Designing a minibinder for glycine cleavage system H protein

The target is bacterial glycine cleavage system H protein.

Target sequence: MSDKKYSREHEWVETGADGIATIGITVHAQDALGDVVFVDLPEVGRVLAAGEVAGVVESVKAAADVYAPLSGEVTEVNEGLRNDPSLANSDPLGAGWFFRVRPSAPDEFGTLLDEPGYAEFVKSAS

Starting binder: SYTPEELIIIYILKFRQRWYYSRRGMPEEEFERELREIVRELREEHGVNISFKELLEIMLERVEKRDPEMARMVRKLLARQ

The two are predicted to dock like this:
Amino acid sequence: MSDKKYSREHEWVETGADGIATIGITVHAQDALGDVVFVDLPEVGRVLAAGEVAGVVESVKAAADVYAPLSGEVTEVNEGLRNDPSLANSDPLGAGWFFRVRPSAPDEFGTLLDEPGYAEFVKSAS
Amino acid sequence: SYTPEELIIIYILKFRQRWYYSRRGMPEEEFERELREIVRELREEHGVNISFKELLEIMLERVEKRDPEMARMVRKLLARQ
């Protein structure tokens, strides 16, 4: 079972052994966007509040804000994604990650959906 | 396959990505030159006929709210048309 958690804004979150959370967009999100051509990623060192706009992803069809699913400081952004935005389509759950944060509010993890909960959320929202 | 309108948007978004990748911004003359090259390329490679002014207008609509610095550059060029 994947340890990924999900926001209702269609971001995934996966925490490494070091406690750093990696964030990207879900398979559902990239499918709805279509071919991603442009990404705007947060600046390293920025302190985010949960629910704050952290970045932007744009395709031919749509532009979407990428929200911070957790409060924390941005520790890293995916320069590979900045150089090749199509990674968000081809490998959204892996190489297509967006940014990493050091979480500052551990209780926020309880607000995120697990994989079955996210699947049900997507199904009910369609 | 993409419609003519979609192709224009693709070229605009790819230009935005190059703009952000530069990290130093692009001199105004280079900014204009690259956009005029997009007009030429759309015509020659795709048969899409769009004027430089029309490209700038579409671009401004797309970036006005999301990219104030680029919007400022586009408005400056539009004022000269």
């Amino acid at each position: 079972m994947s340890d990924k958690k999900y926001s209702r804004e269609h971001e995934w979150v996966e925490t490494g052994a070091d406690g750093i959370a990696t964030i990207g967009i879900t398979v559902h999100a990239q499918d709805a966007l279509g071919d991603v051509v442009f990404v705007d990623l947060p600046e390293v060192g920025r302190v985010l509040a949960a629910g704050e706009v952290a970045g932007v992803v744009e395709s031919v069809k749509a532009a979407a804000d990428v929200y911070a699913p957790l409060s924390g400081e941005v520790t890293e952004v995916n320069e590979g994604l900045r150089n090749d935005p199509s990674l968000a389509n081809s490998d959204p759950l892996g190489a297509g990650w967006f940014f990493r944060v050091r979480p500052s509010a551990p209780d926020e993890f309880g607000t995120l959906l697990d994989e079955p909960g996210y699947a049900e959320f997507v199904k009910s929202a369609s | 396959s993409y419609t003519p309108e979609e192709l224009i948007i693709i070229y605009i978004l790819k230009f935005r990505q190059r703009w952000y990748y530069s990290r130093r911004g692009m001199p105004e003359e280079e900014f204009e030159r690259e956009l005029r090259e997009i007009v030429r390329e759309l015509r020659e490679e795709h048969g899409v006929n769009i004027s430089f002014k029309e490209l700038l207008e579409i671009m401004l609509e797309r970036v006005e709210k999301r990219d104030p610095e680029m919007a400022r550059m586009v408005r400056k060029l539009l004022a000269r048309q």

All structures and binding effects here are computed, not measured.

1. Problem: This mutant has arginine in place of Lys14, which rests against target Val37, and glutamate in place of Lys76, which has no steady target contact. Would predicted binding stay the same? Solution: No, it rises, making this the current lead. Arg14 only grazes Val37 and Glu76 finds no partner, so the contacts don't explain the gain.

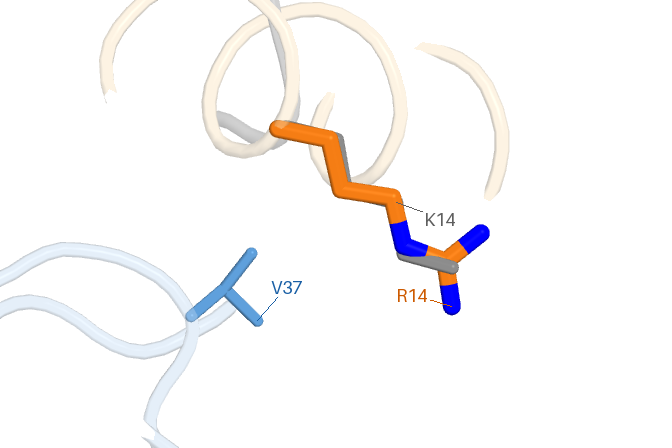
Arginine in place of Lys14 near target Val37, with the old side chain gray, the new one orange and target residues blue. These views use one predicted model apiece and draw its polar contacts as dashes; the discussion ignores those that don't recur across predictions.

2. Problem: Binder Tyr21 touches and hydrogen-bonds to target Asn83, while Ser22 makes no lasting contact. Which way does predicted binding move with leucine in place of Tyr21 and arginine in place of Ser22? Solution: Upward, and both mutations are kept. Leu21 lies against target Arg82 and Asn83, and Arg22 stays unengaged. Leucine may fit better, though either mutation could be responsible.

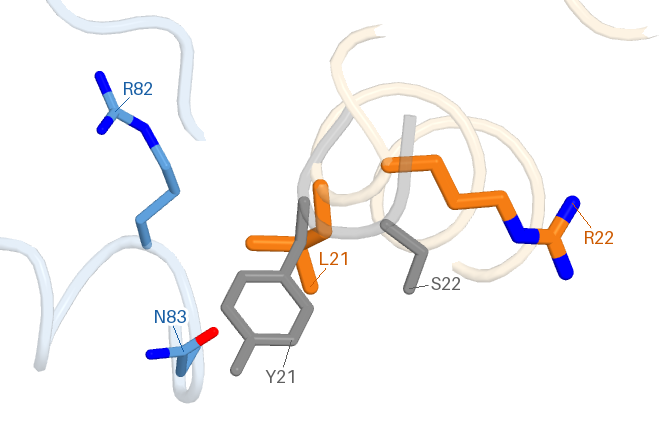
Leucine in place of Tyr21 and arginine in place of Ser22, with target Arg82 and Asn83.

3. Problem: Take histidine in place of Tyr20, glutamine in place of Met26 and isoleucine in place of Met70. None of the old residues steadily touches the target in the current lead. How does the mutant compare? Solution: Ahead on predicted binding, so all three carry forward. His20 meets target Phe38, and binder Arg62 gains a hydrogen bond to target Val60's backbone. Both contacts may help, but no single mutation can be credited.

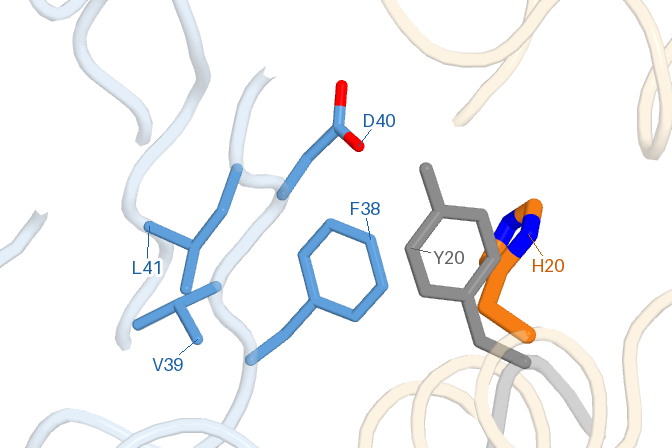
Histidine in place of Tyr20, with target Phe38, Val39, Asp40 and Leu41.

4. Problem: Binder Leu13 sits against target Val37, Phe38, Glu58 and Ser59. Binder Gln17 touches target Phe38 and Pro85 and hydrogen-bonds to the target backbone at Val39 and Arg82. Is lysine in place of Leu13, with tryptophan in place of Gln17, enhancing, neutral or detrimental to predicted affinity? Solution: Severely detrimental. No reliable bound arrangement emerges. Burying a charge, losing backbone hydrogen bonds, or both could explain it.

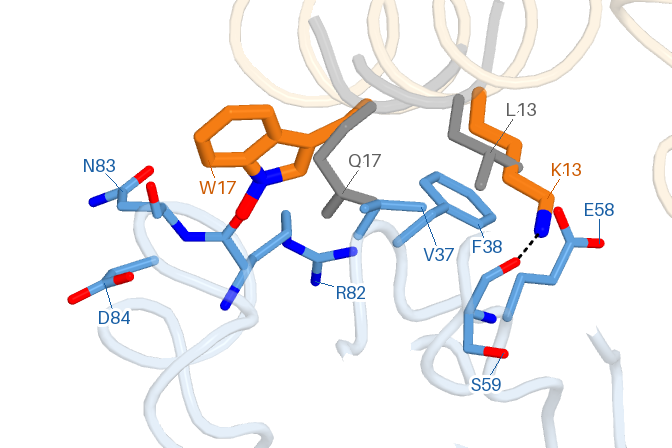
Lysine in place of Leu13 and tryptophan in place of Gln17, with target Val37, Phe38, Glu58 and Arg82.

5. Problem: Binder Arg16 leans on target Phe38 and forms a salt bridge with target Glu58, while binder Arg23 has no steady partner. Gain, loss or no change from tyrosine in place of both arginines? Solution: A large predicted loss, leaving the binder's placement uncertain. Tyrosine cannot supply the salt bridge, which makes position 16 the likelier cause.

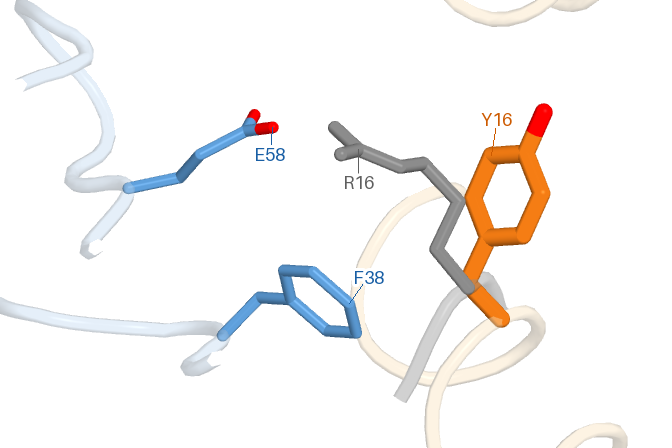
Tyrosine in place of Arg16, with target Phe38 and Glu58.

6. Problem: Binder Arg14 grazes target Val37, and Leu21 rests on target Arg82. With glutamate in place of Arg14 and glutamine in place of Leu21, would predicted binding hold? Solution: No, it falls. Glu14 also grazes Val37, and Gln21 hydrogen-bonds to Arg82's backbone. That bond may not repay the lost packing, or the acidic target may repel the added glutamate.

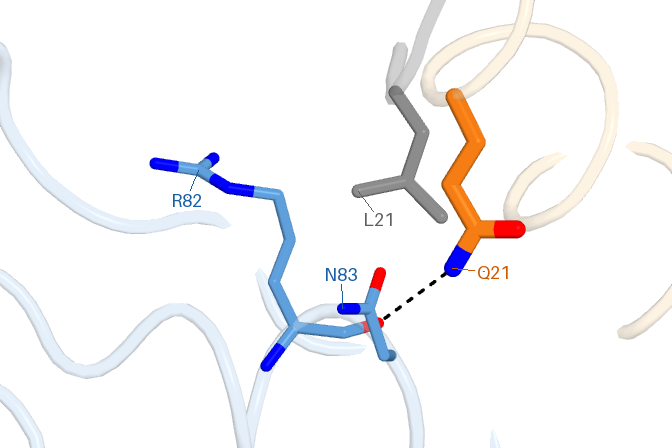
Glutamine in place of Leu21, with target Arg82 and Asn83.

7. Problem: Binder Arg66, in a loop, touches target Val56 and Ala63 and forms a salt bridge with target Asp65. Where does predicted binding go with threonine in place of Arg66 and alanine in place of the unengaged Arg23? Solution: Sharply downward. Thr66 merely brushes target Glu58, Ala23 finds no partner, and binder Arg62 loses its bond to target Val60. Threonine probably lacks the necessary reach and charge, though Ala23 may contribute.

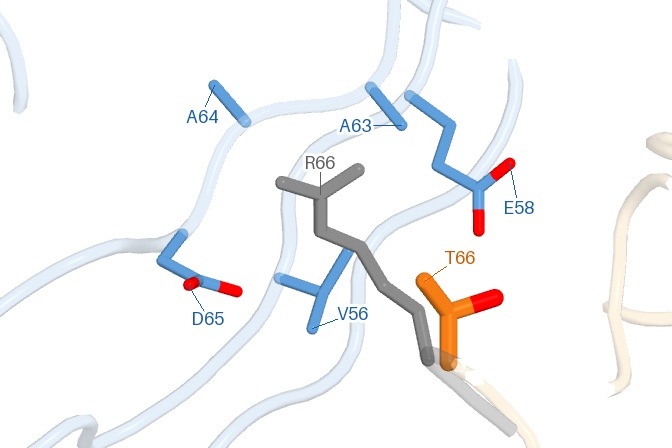
Threonine in place of Arg66, with target Val56, Glu58, Ala63 and Asp65.

8. Problem: How does a mutant with only leucine in place of Arg66, the partner of target Val56, Ala63 and Asp65, stack up against the current lead? Solution: Behind it in predicted binding. Leu66 retains just the Ala63 contact, suggesting that a hydrophobic side chain cannot replace arginine's combination of packing and charge.

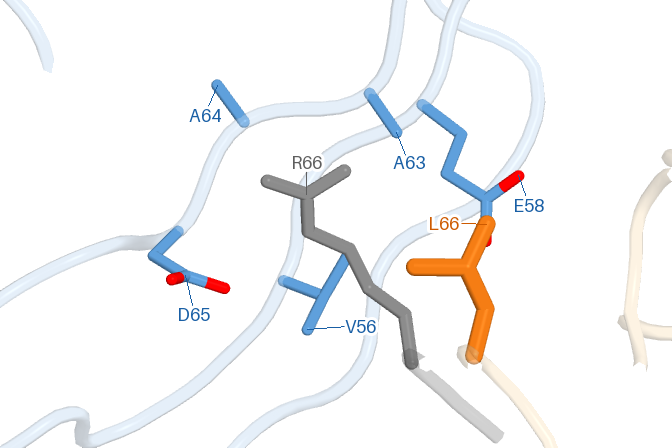
Leucine in place of Arg66, with target Val56, Ala63 and Asp65.

9. Problem: Glu6 and Ile10, on the binder's first helix, both touch target Val60. Does aspartate in place of Glu6, with methionine in place of Ile10, enhance or harm predicted affinity, or is it neutral? Solution: About neutral, and the current lead stays. Both still touch Val60, and Met10 also reaches target Val37. Binder Leu13 picks up Val60, and binder Arg62 hydrogen-bonds to target Ala62's backbone. Extra contacts need not mean a better design.

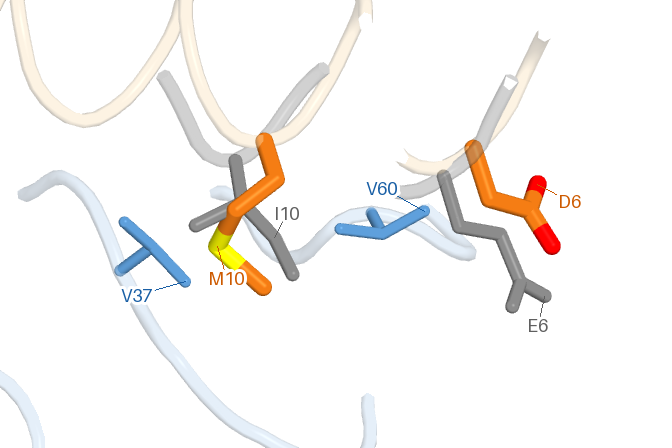
Aspartate in place of Glu6 and methionine in place of Ile10, with target Val37 and Val60.

10. Problem: Binder Tyr2 hydrogen-bonds to target Asp35, while Arg16 and Arg66 pair with target Glu58 and Asp65, respectively. Gain, loss or no change from phenylalanine in place of Tyr2, lysine in place of Arg16 and isoleucine in place of Arg66? Solution: A heavy predicted loss, with no dependable picture of the complex. Disturbing several polar interactions together is the probable cause.

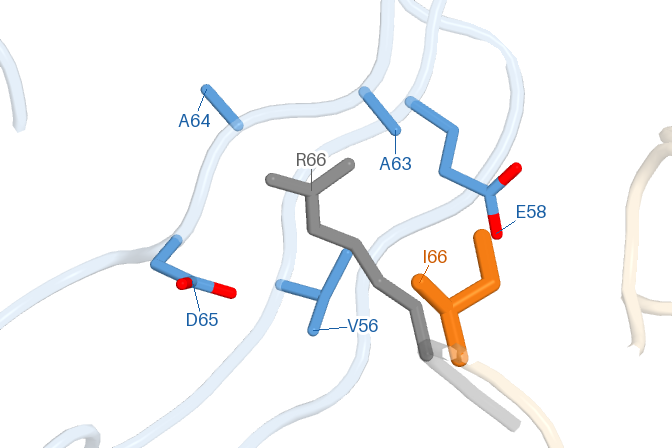
Isoleucine in place of Arg66, with target Val56, Ala63 and Asp65.

11. Problem: Arg62, on the binder's third helix, forms a salt bridge with target Glu58 and hydrogen-bonds to the target backbone at Ser59 and Val60. If lysine in place of Arg62 were the only difference, would predicted binding remain the same? Solution: No, it decreases. Lys62 holds no steady contact, and binder Ile9 loses Val60. Charge alone seems insufficient, perhaps because arginine's broad guanidinium group can span several acceptors.

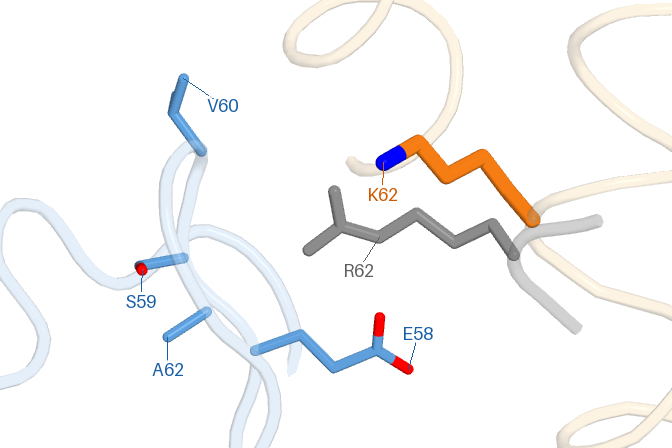
Lysine in place of Arg62, with target Glu58, Ser59 and Val60.

12. Problem: Binder Arg16 and Gln17 both touch target Phe38, and bond respectively to target Glu58 and the target backbone. Which way does predicted binding move with tyrosine in place of Arg16 and phenylalanine in place of Gln17? Solution: Steeply downward, and the binder cannot be placed with confidence. Aromatic rings apparently cannot make up for those polar bonds.

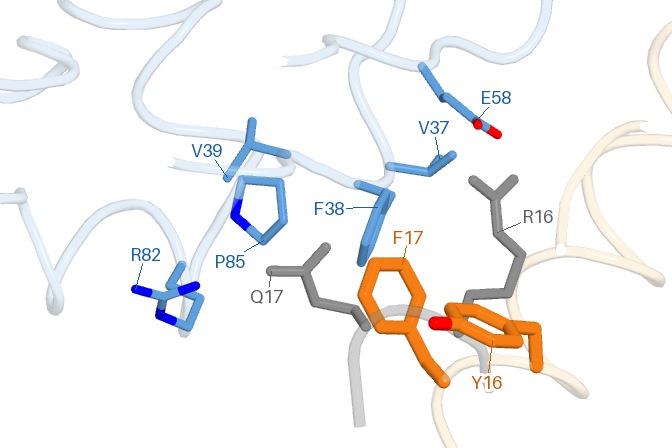
Tyrosine in place of Arg16 and phenylalanine in place of Gln17, with target Phe38, Val39, Glu58 and Arg82.

13. Problem: With glutamine in place of Glu6 and valine in place of Ile10, both neighbors of target Val60, how does the mutant compare with the current lead? Solution: Roughly level in predicted binding, and it is not kept. Gln6 still touches Val60, binder Tyr2 joins it, and Val10 only skims target Val37 and Val60. Position 6 appears not to need a charge.

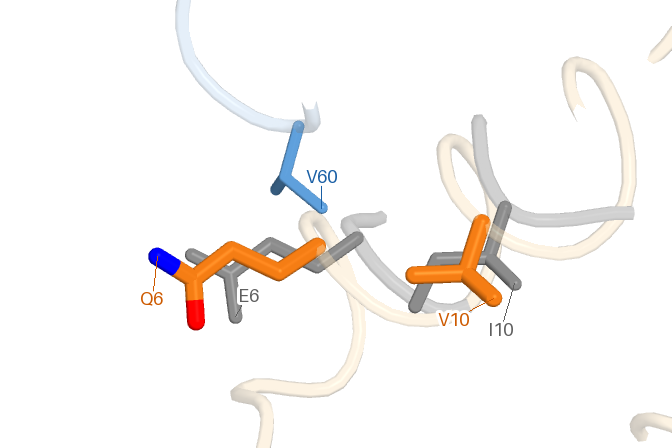
Glutamine in place of Glu6 and valine in place of Ile10, with target Val60.

14. Problem: Binder Arg16 engages target Phe38 and Glu58, while Asn49, in a binder loop, has no steady partner. Is glutamine in place of Arg16, with aspartate in place of Asn49, enhancing, neutral or detrimental? Solution: Strongly detrimental to predicted affinity, with no trustworthy binding geometry. Glutamine is polar but uncharged, so the missing salt bridge is again a suspect.

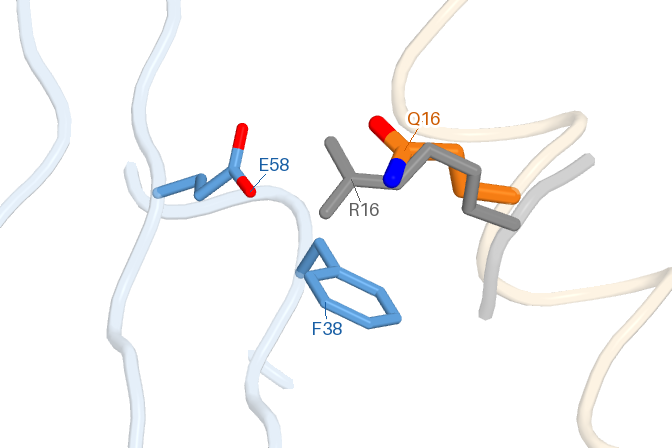
Glutamine in place of Arg16, with target Phe38 and Glu58.

15. Problem: Gain, loss or no change from glutamate in place of Ile9, a first-helix residue nestled against target Val60? Solution: A large loss in predicted binding. Glu9 hardly reaches Val60. A carboxylate is costly to strip of water, and valine's nonpolar side chain probably offers nothing in return.

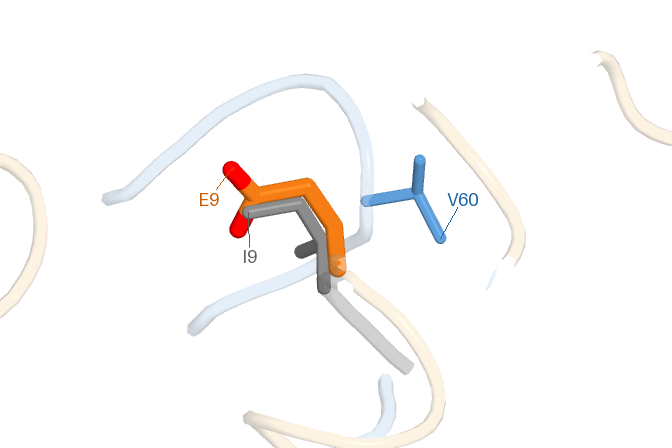
Glutamate in place of Ile9, with target Val60.

16. Problem: Binder Arg16 contacts target Phe38 and Glu58, and Leu21 contacts target Arg82. How does phenylalanine in place of Arg16, with tyrosine in place of Leu21, fare against the current lead? Solution: Far behind in predicted binding, with the docking left uncertain. The starting binder accommodates Tyr21, so suspicion falls mainly on losing Arg16.

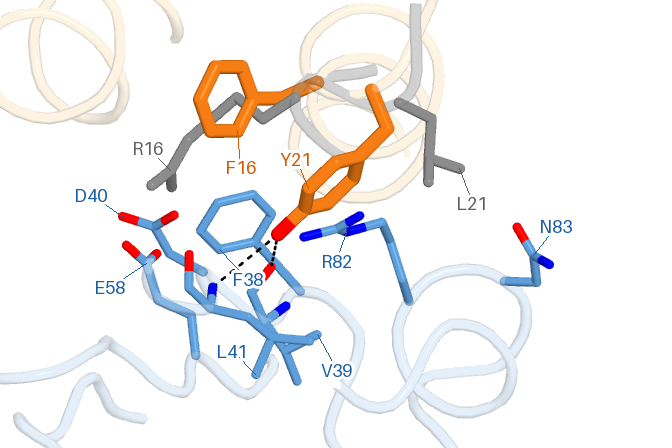
Phenylalanine in place of Arg16 and tyrosine in place of Leu21, with target Phe38, Glu58, Arg82 and Asn83.

17. Problem: Val63, on the binder's third helix, has no steady target contact. In what direction, if any, does alanine in place of Val63 move predicted binding? Solution: Upward, and the mutation is kept. The alanine makes no lasting contact either, but binder Arg66 now also touches target Ala64. A smaller side chain may let that nearby loop settle closer.

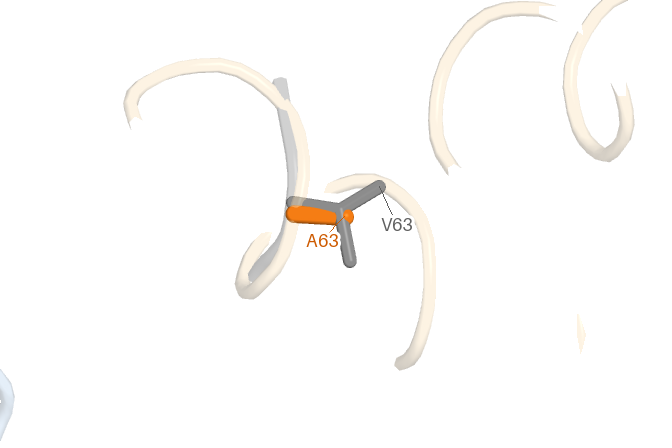
Alanine in place of binder Val63, with no target residue close enough to draw.

Mutant 17 is the best design overall, and it also carries the mutations from mutants 1, 2 and 3. Its interface is confidently modelled, and its predicted binding is far better than the starting binder's.

Final binder: SYTPEELIIIYILRFRQRWHLRRRGQPEEEFERELREIVRELREEHGVNISFKELLEIMLERAEKRDPEIARMVRELLARQ

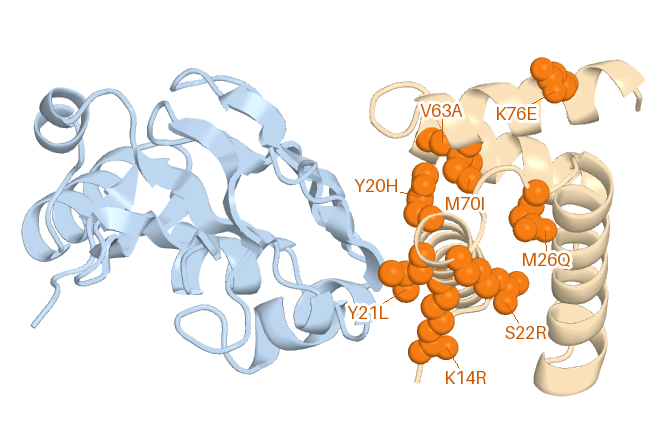
The final complex, with the target pale blue, the binder pale orange and side chains that differ from the start as orange spheres.

The predictions favor arginine at binder positions 16 and 62, facing target Glu58, and at 66, facing target Asp65. Single mutations support this at 62, where even lysine falls short, and at 66. Every mutant lacking Arg16 fares far worse, though each carries other changes too.

They also favor hydrophobic side chains at binder position 9, against target Val60, and probably at 13, against target Val37 and Phe38. Glutamine at binder position 17 appears suited to bonding with the target backbone. Binder His20 and Leu21 add packing, Tyr2 supplies a hydrogen bond, and a small residue at binder position 63 seems to help indirectly. Positions 6 and 10 tolerate the modest changes tried. The predictions argue against putting charges into the hydrophobic contacts, or trading the salt bridges and backbone hydrogen bonds for aromatic bulk.